# Antibody Fv variants against a Microbacterium Ig-like domain-containing protein

The target is an Ig-like domain-containing protein from Microbacterium, possibly a single domain of it: MLHSIDISQPPPPTAYCVPWVVTRGDRTHPVVMNAGKEAVDFVKVLRSDAQDGRLVDLWGQVLPTETIELCLCDSNVDDVVITIAWFRQRDGLEYVWRFVV

The starting Fv, numbered sequentially along its heavy and light chains, is: VH: QVQLVQSGAEVKKPGASVKVSCKASGYTFTDNDINWVRQATGQGLEWMGWMDPYNGNTGYAQKFQGRVTMTRNTSISTAYMELSSLRSEDTAVYYCAREKQPTVELDIFQLDVWGQGTTVTVSS VL: QSVLTQPPSVSAAPGQKVTISCSGSSSLKLFIDVYWYQQLPGTAPKLLIYSNNKRASGIPDRFSGSKSGTSATLGITGLQTGDEADYYCGTVDYSSGLKLVFGGGTKLTVL

A model of the two together, with the target as the first chain:
Amino acid sequence: MLHSIDISQPPPPTAYCVPWVVTRGDRTHPVVMNAGKEAVDFVKVLRSDAQDGRLVDLWGQVLPTETIELCLCDSNVDDVVITIAWFRQRDGLEYVWRFVV
Amino acid sequence: QVQLVQSGAEVKKPGASVKVSCKASGYTFTDNDINWVRQATGQGLEWMGWMDPYNGNTGYAQKFQGRVTMTRNTSISTAYMELSSLRSEDTAVYYCAREKQPTVELDIFQLDVWGQGTTVTVSS
Amino acid sequence: QSVLTQPPSVSAAPGQKVTISCSGSSSLKLFIDVYWYQQLPGTAPKLLIYSNNKRASGIPDRFSGSKSGTSATLGITGLQTGDEADYYCGTVDYSSGLKLVFGGGTKLTVL
């Protein structure tokens, strides 16, 4: 059963792969690229670790091939989890993806 | 059965334009990007650009920027590639190809279904 | 600019193994995913390998792919005369927008 008796879930979004590619040459300055063909909107990045709690960074719209460098210089990179949230223009839905460095 | 069927061969004079069609069947046309690739006789593959049939967005190879237009008519599941200001070096076979939707990995430009090709000959 | 280099030809006898190399130029910003296409004489290209080492639907396991650093390899074992074709590698060039680039192609002759 999908979730309710008489209301089917909205059809799942057309297949959609997470657009982010992360380059970690310097683990304290990972570079995140939008490697998809679509611009994405209202992008926000949450950084959390065991010591400092959460930090929120607002990137706004991120275009294809646009890169953004994170600075984790004040963090223990072994403890940091990065969460990216964004809206896809095609469907207006919010998507969330998490990674470690 | 997923299939791309292209329009027939064209003979054009230099300076003219050509518009090649690519009719899709066997899948939901707006789900997959269409790429155009050409191949001159005895030469390799040359990517020209992509077109998203859902919204009409395109990305063109720089060599063709300003001369190529990729469009679609979703009501008949058909993609088009128009190349203007033709030159003799534009003589080639022109292919349309479907880009498979990425699943787990971001794997764009995976061209899984190809049309049969359309020969365009540019001669005086 | 050619960002992918392939040998122009390779040959081997039926039943043998051959490899075809594909080298990415240092000008590639990222060398993430490599694709391989087979083009039999007089036909459209056909996808063989995607994601560096994954076979497309219907492709036998005697075709394999690998990538290491800026180099990728297509391997074909148990060569058959029907494998005589041109083989192209492709990748995504991220340096100035999203672009598909192809290698120059390798002609495989089965003796």

All structures and outcomes described here are computational predictions, and none has been tested experimentally.

## Heavy and light loops around target Lys37 and Met33

The first step, heavy p.Trp50Ser, ranks about level with the starting design. In CDR-H2, the tryptophan lies against target Lys37, whereas the serine hydrogen-bonds to it. Neighboring contacts also shift: heavy Glu99 and Thr103 settle against target Lys37 and Ala15, respectively, while heavy Pro102 leaves target Cys17. The new interactions may offset the loss of the ring. The starting design remains the template, the best design so far, on which each step builds.

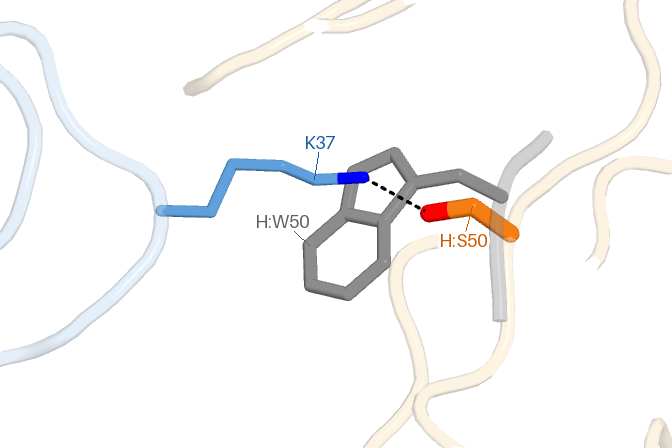
Heavy p.Trp50Ser beside target Lys37, with the old side chain in gray, the new one in orange and the target in blue. These views use one predicted model apiece and draw its polar contacts as dashes; some don't hold up in repeat predictions, and the text doesn't count them.

The pair heavy p.Leu106Trp/light p.Leu98Ile leaves predicted binding essentially unchanged. Heavy Leu106, in CDR-H3, covers target Cys17, Pro19 and Ala35, and tryptophan extends this footprint to target Val18, Val21 and Gly36. In CDR-L3, the isoleucine retains target Lys37 and Thr65 but trades Gly36 for Ala35. The broader contact brings no net advantage, and neither mutation is kept.

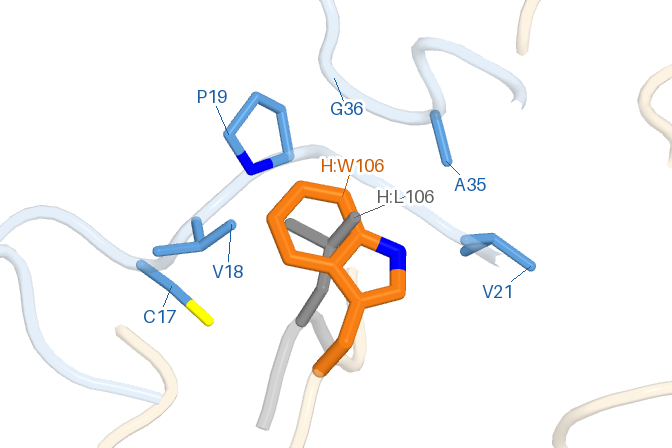
Heavy p.Leu106Trp with target Cys17, Val18, Pro19, Val21, Ala35 and Gly36.

Heavy p.Asp33Asn/light p.Leu30Thr is predicted to impair binding severely. In the template, heavy Asp33 in CDR-H1 forms a salt bridge with target Lys37, and light Leu30 in CDR-L1 rests on target Met33. The variant cannot be placed reliably on the target, so its contacts are unknown. Removing the charge or shrinking the hydrophobic side chain could each be responsible, and both mutations are discarded.

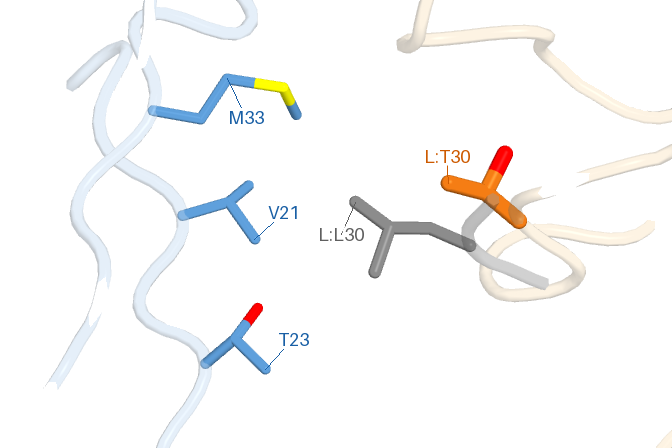
Light p.Leu30Thr, superimposed on the template's pose, with target Val21, Thr23 and Met33.

With heavy p.Gln101Pro, the ranking hardly moves. The CDR-H3 glutamine leans on target Ala15, while proline finds no consistent partner. This contact appears dispensable, and the template stays as it is.

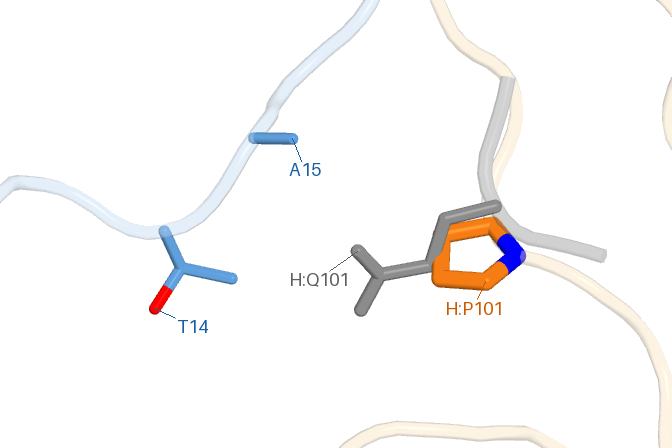
Heavy p.Gln101Pro near target Thr14 and Ala15.

The combination heavy p.Tyr54Val/light p.Leu30Tyr gives a poorer predicted binder. It replaces the CDR-H2 ring that lies against target Arg90 and puts a bulkier residue where leucine meets target Met33. No dependable model of the new complex emerges. Lost packing on the heavy side and crowding on the light side are both plausible, but this step cannot separate them, and the pair is dropped.

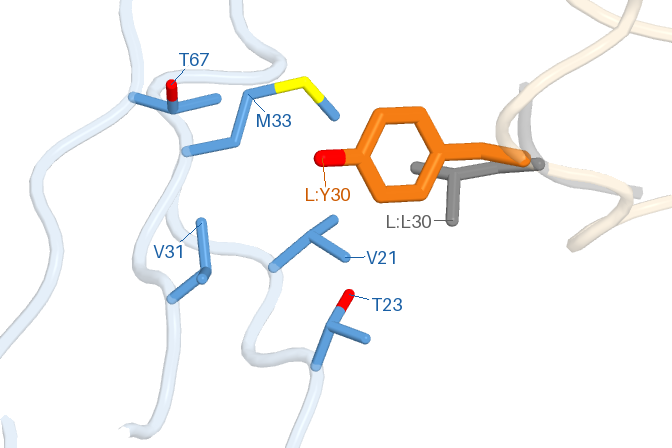
Light p.Leu30Tyr with target Val21, Thr23, Val31, Met33 and Thr67.

Heavy p.Ile108Leu/light p.Leu98Val is favored by the calculation and becomes the template. Heavy Ile108 in CDR-H3 only grazes target Ala35 and Lys37, whereas leucine packs against the lysine. The shorter light Val98 gives up target Gly36 and Thr65 but also stays against Lys37. Together they may fit more closely around the lysine's aliphatic stem, although neither can be credited alone. A close approach between the like charges of heavy Asp52 and target Glu38 also disappears, but it does so in the first two steps without benefit.

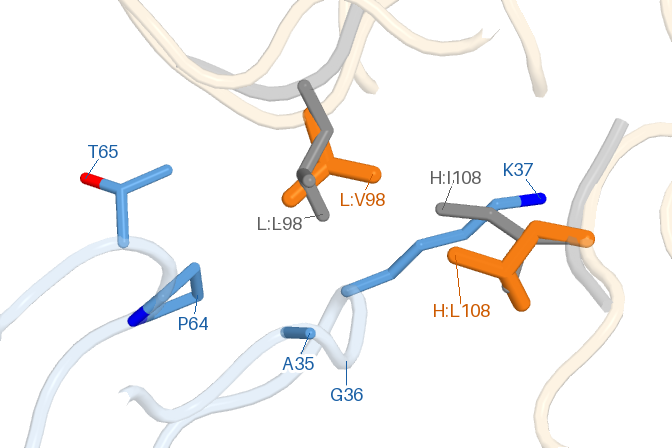
Heavy p.Ile108Leu/light p.Leu98Val with target Ala35, Gly36, Lys37, Pro64 and Thr65.

## CDR-H2 and target Arg90

On this template, heavy p.Asp52Ile is expected neither to help nor to hurt. The aspartate's salt bridge to target Arg90 is lost, the isoleucine lies against target Lys37 and Glu38, and heavy Asn55 gains a hydrogen bond to that glutamate. Either the bridge contributes little or the new contacts compensate for it. The aspartate is retained.

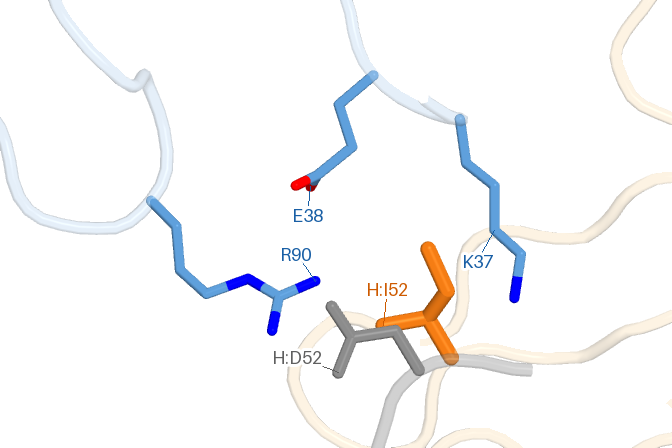
Heavy p.Asp52Ile with target Lys37, Glu38 and Arg90.

The nearby mutation heavy p.Tyr54Asp ranks worse. Packing between tyrosine and target Arg90 gives way to a salt bridge with the same residue. Although the charges are complementary, an aspartate is costly to desolvate and lacks the broad face that an aromatic ring offers to arginine. This suggests that packing matters more than charge at this position, and the tyrosine stays.

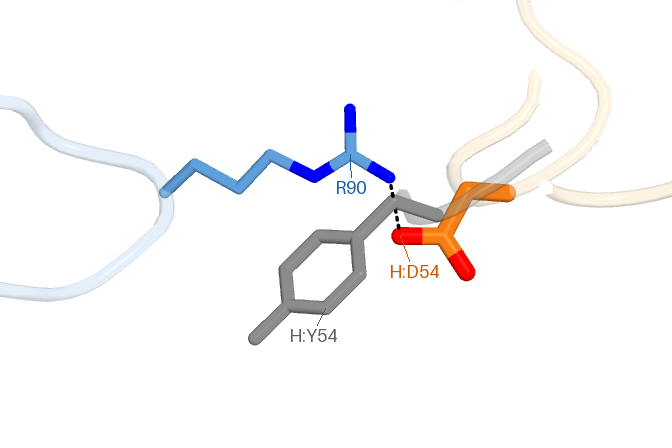
Heavy p.Tyr54Asp beside target Arg90.

## CDR-H3, CDR-L3 and their neighbors

Heavy p.Leu108Asn makes no appreciable difference to predicted binding. Asparagine preserves the packing against target Lys37 and adds a hydrogen bond to the backbone of target Ala35, while heavy Leu106 loses touch with target Cys17. The position evidently accepts a polar side chain of similar size, but the template keeps leucine.

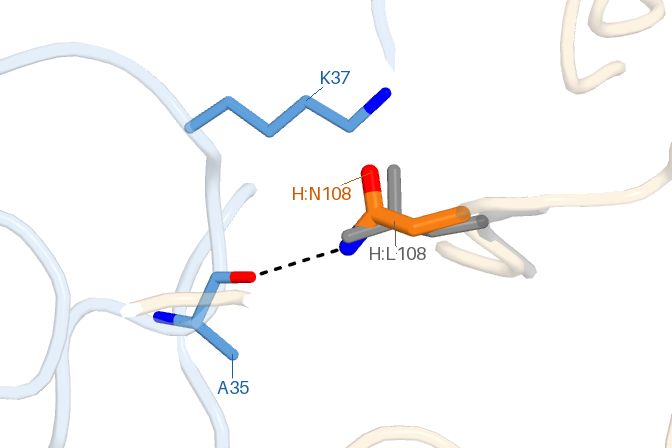
Heavy p.Leu108Asn with target Ala35 and Lys37.

The calculation is indifferent to heavy p.Leu106Ile. Moving the side-chain branch maintains contact with target Pro19 and Ala35 and releases Cys17. As with the earlier tryptophan, the exact shape of the hydrophobic residue on this patch seems to matter little. The mutation is not adopted.

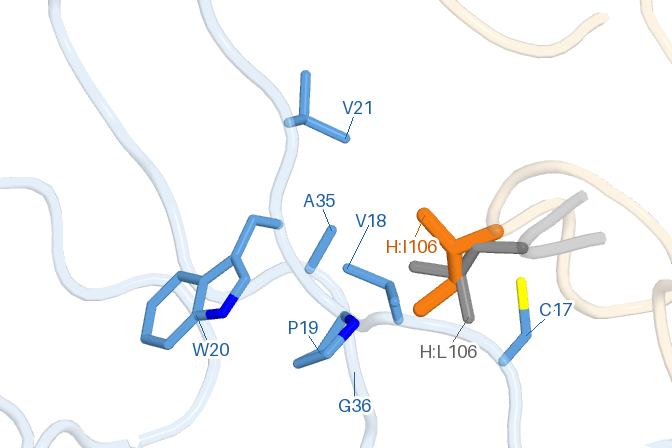
Heavy p.Leu106Ile with target Cys17 through Val21, Ala35 and Gly36.

In CDR-L3, light p.Ser95Thr ranks alongside the template. Neither residue engages the target consistently, so the added methyl group has no evident partner there, and serine is kept.

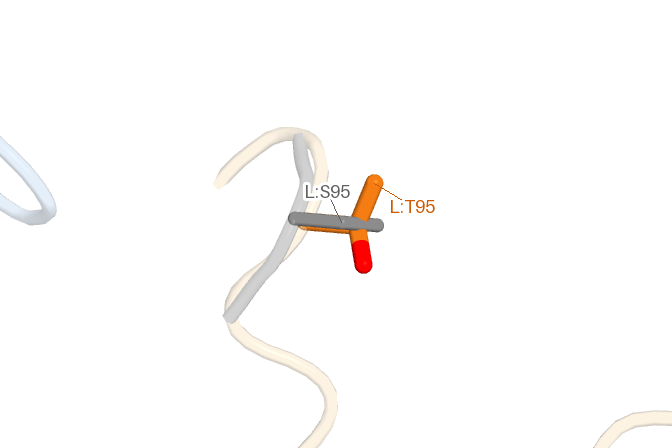
Light p.Ser95Thr, with no target residue near enough to be drawn.

Heavy p.Tyr54Val/p.Phe109Asn is strongly disfavored by the calculation. Valine still reaches target Arg90, but where heavy Phe109 presses against target Lys37, asparagine makes only glancing contact. Heavy Leu106 also loses its packing with target Ala35, as does heavy Leu108 with Lys37. A loosening of CDR-H3 is a reasonable inference, yet the valine also appears in an earlier disfavored pair, so the loss cannot be assigned to Phe109 alone. Both aromatic residues remain in the template.

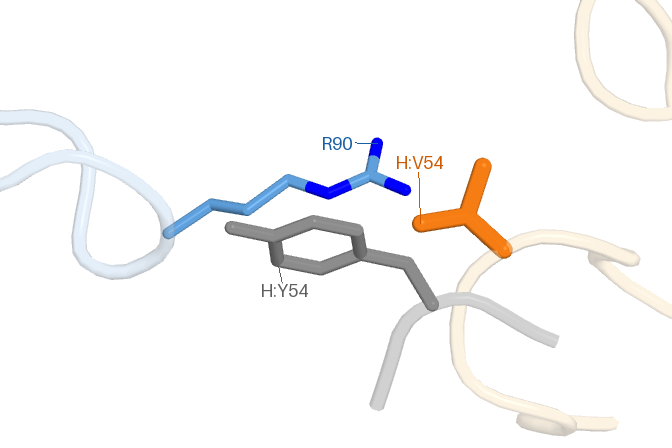
Heavy p.Tyr54Val beside target Arg90.

The double mutation heavy p.Asp33Gln/p.Trp50Gln is expected to hurt greatly. Heavy Gln33 scarcely reaches target Lys37, with which the aspartate forms a salt bridge. Heavy Gln50 packs against the lysine as tryptophan does and adds a hydrogen bond, and the backbone of heavy Leu108 bonds to it as well. These neutral partners apparently cannot replace a charged one. Since serine is tolerated at heavy position 50 and both variants lacking heavy Asp33 rank far worse, the aspartate's loss is the likelier cause, though no step isolates it. The pair is set aside.

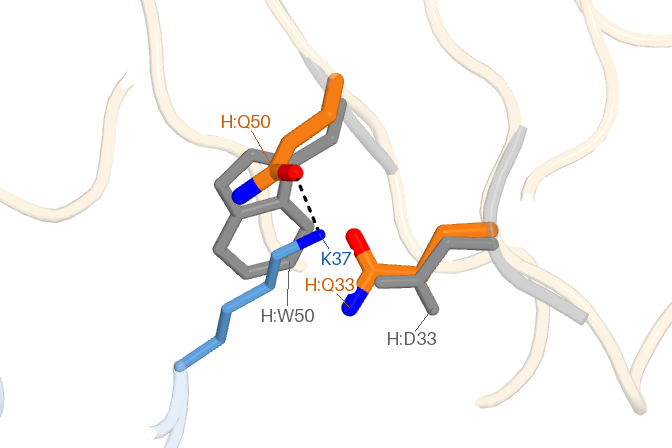
Heavy p.Asp33Gln/p.Trp50Gln around target Lys37.

Heavy p.Thr103Asp yields a predicted binder comparable to the template. Threonine and aspartate both merely brush target Cys17, consistent with a peripheral CDR-H3 site where an added charge has little effect. The threonine stays.

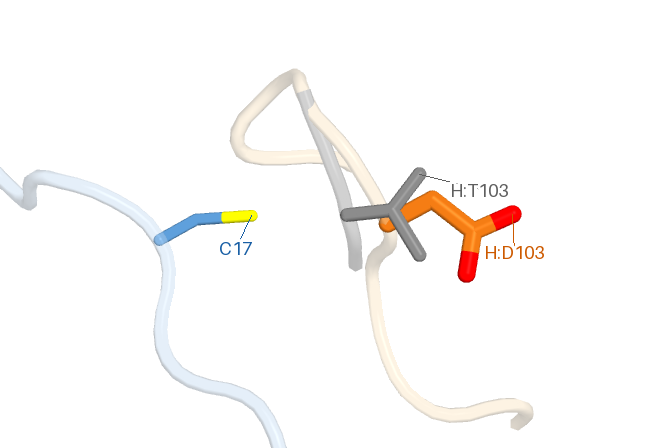
Heavy p.Thr103Asp near target Cys17.

Light p.Val92Thr is predicted to improve binding and is carried into the template. The mutation exchanges a methyl group for a hydroxyl in CDR-L3, but neither residue makes lasting contact with the target. The contacts do not explain the gain, and an indirect effect on loop shape is only a possibility.

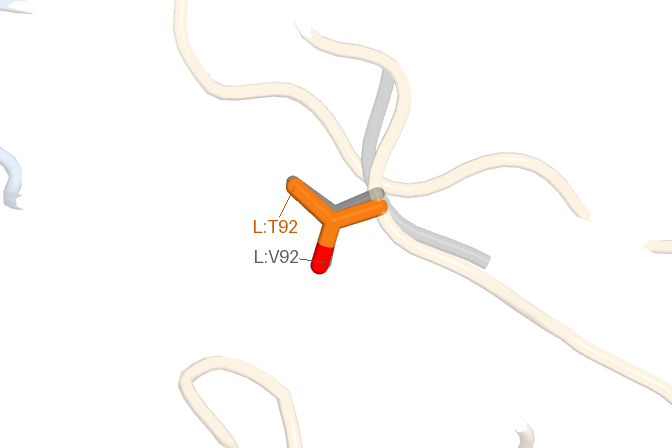
Light p.Val92Thr, with no target residue within drawing distance.

Repeated on the updated template, heavy p.Gln101Pro again ranks about the same and is not retained. The glutamine now only skims target Ala15, and proline has no stable contact. Heavy Leu106 and Leu108 lose their packing with target Ala35 and Lys37, respectively. The same losses accompany heavy p.Tyr54Val/p.Phe109Asn, so by themselves they are unlikely to explain that pair's large decline.

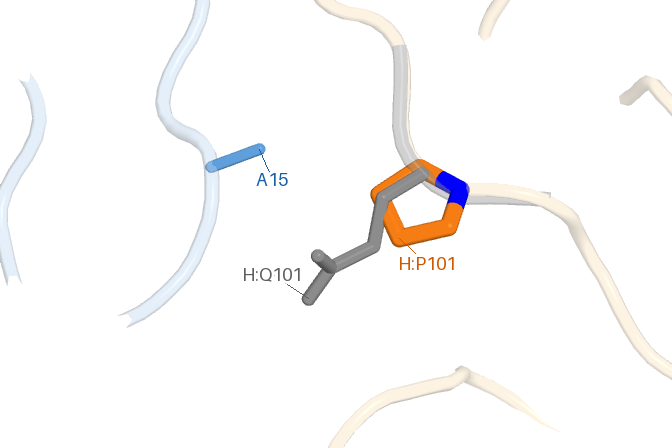
Heavy p.Gln101Pro near target Ala15.

## The interface as a whole

The best design carries heavy p.Ile108Leu and light p.Val92Thr/p.Leu98Val. It ranks far better than the starting design, and its interface is predicted with moderate confidence.

Its sequence is: VH: QVQLVQSGAEVKKPGASVKVSCKASGYTFTDNDINWVRQATGQGLEWMGWMDPYNGNTGYAQKFQGRVTMTRNTSISTAYMELSSLRSEDTAVYYCAREKQPTVELDLFQLDVWGQGTTVTVSS VL: QSVLTQPPSVSAAPGQKVTISCSGSSSLKLFIDVYWYQQLPGTAPKLLIYSNNKRASGIPDRFSGSKSGTSATLGITGLQTGDEADYYCGTTDYSSGVKLVFGGGTKLTVL

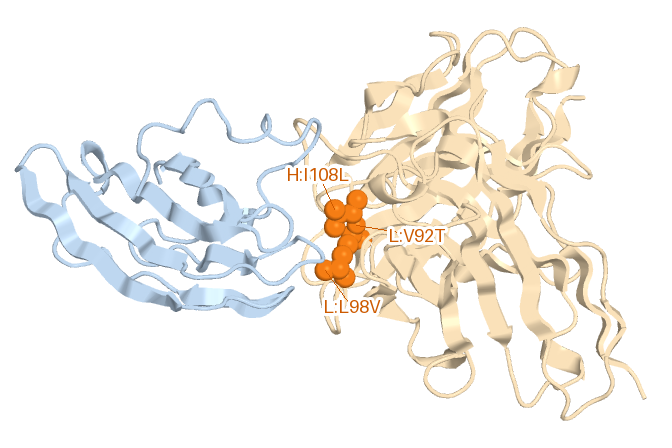
The whole final complex, with the target in pale blue, the binder in pale orange and side chains that differ from the start as orange spheres.

The predictions favor a binder that surrounds target Lys37, a loop residue, with both negative charge and packing surface. Heavy Asp33 and Glu99 supply the salt bridges, although Glu99 is never varied, while heavy Trp50, Leu108 and Phe109 and light Val98 lie against the lysine. Leucine at heavy 108 and valine at light 98 are favored as a pair, and threonine is preferred to valine at light 92 without steady contact of its own.

Beyond this center, the calculation prefers tyrosine at heavy 54 against target Arg90. Heavy Pro102 and Leu106 cover the target patch of Cys17, Pro19 and Ala35, with latitude in the hydrophobic residue at 106. Light Leu30 and Tyr94 offer nonpolar surface to target Met33, and light Ile32 to target Val21.

The changes to avoid are exchanging heavy Tyr54 for an acid and, on the evidence of paired mutations only, neutralizing heavy Asp33, shrinking heavy Tyr54 or Phe109, or replacing light Leu30 with threonine or tyrosine. Heavy positions 50, 52, 101 and 103 and light position 95 tolerate the single mutations tried, as heavy 108 tolerates asparagine, but gain nothing from them. Overall, the predictions favor preserving the acidic and aromatic partners of target Lys37 and the ring against Arg90 over simply adding hydrogen bonds or contact area.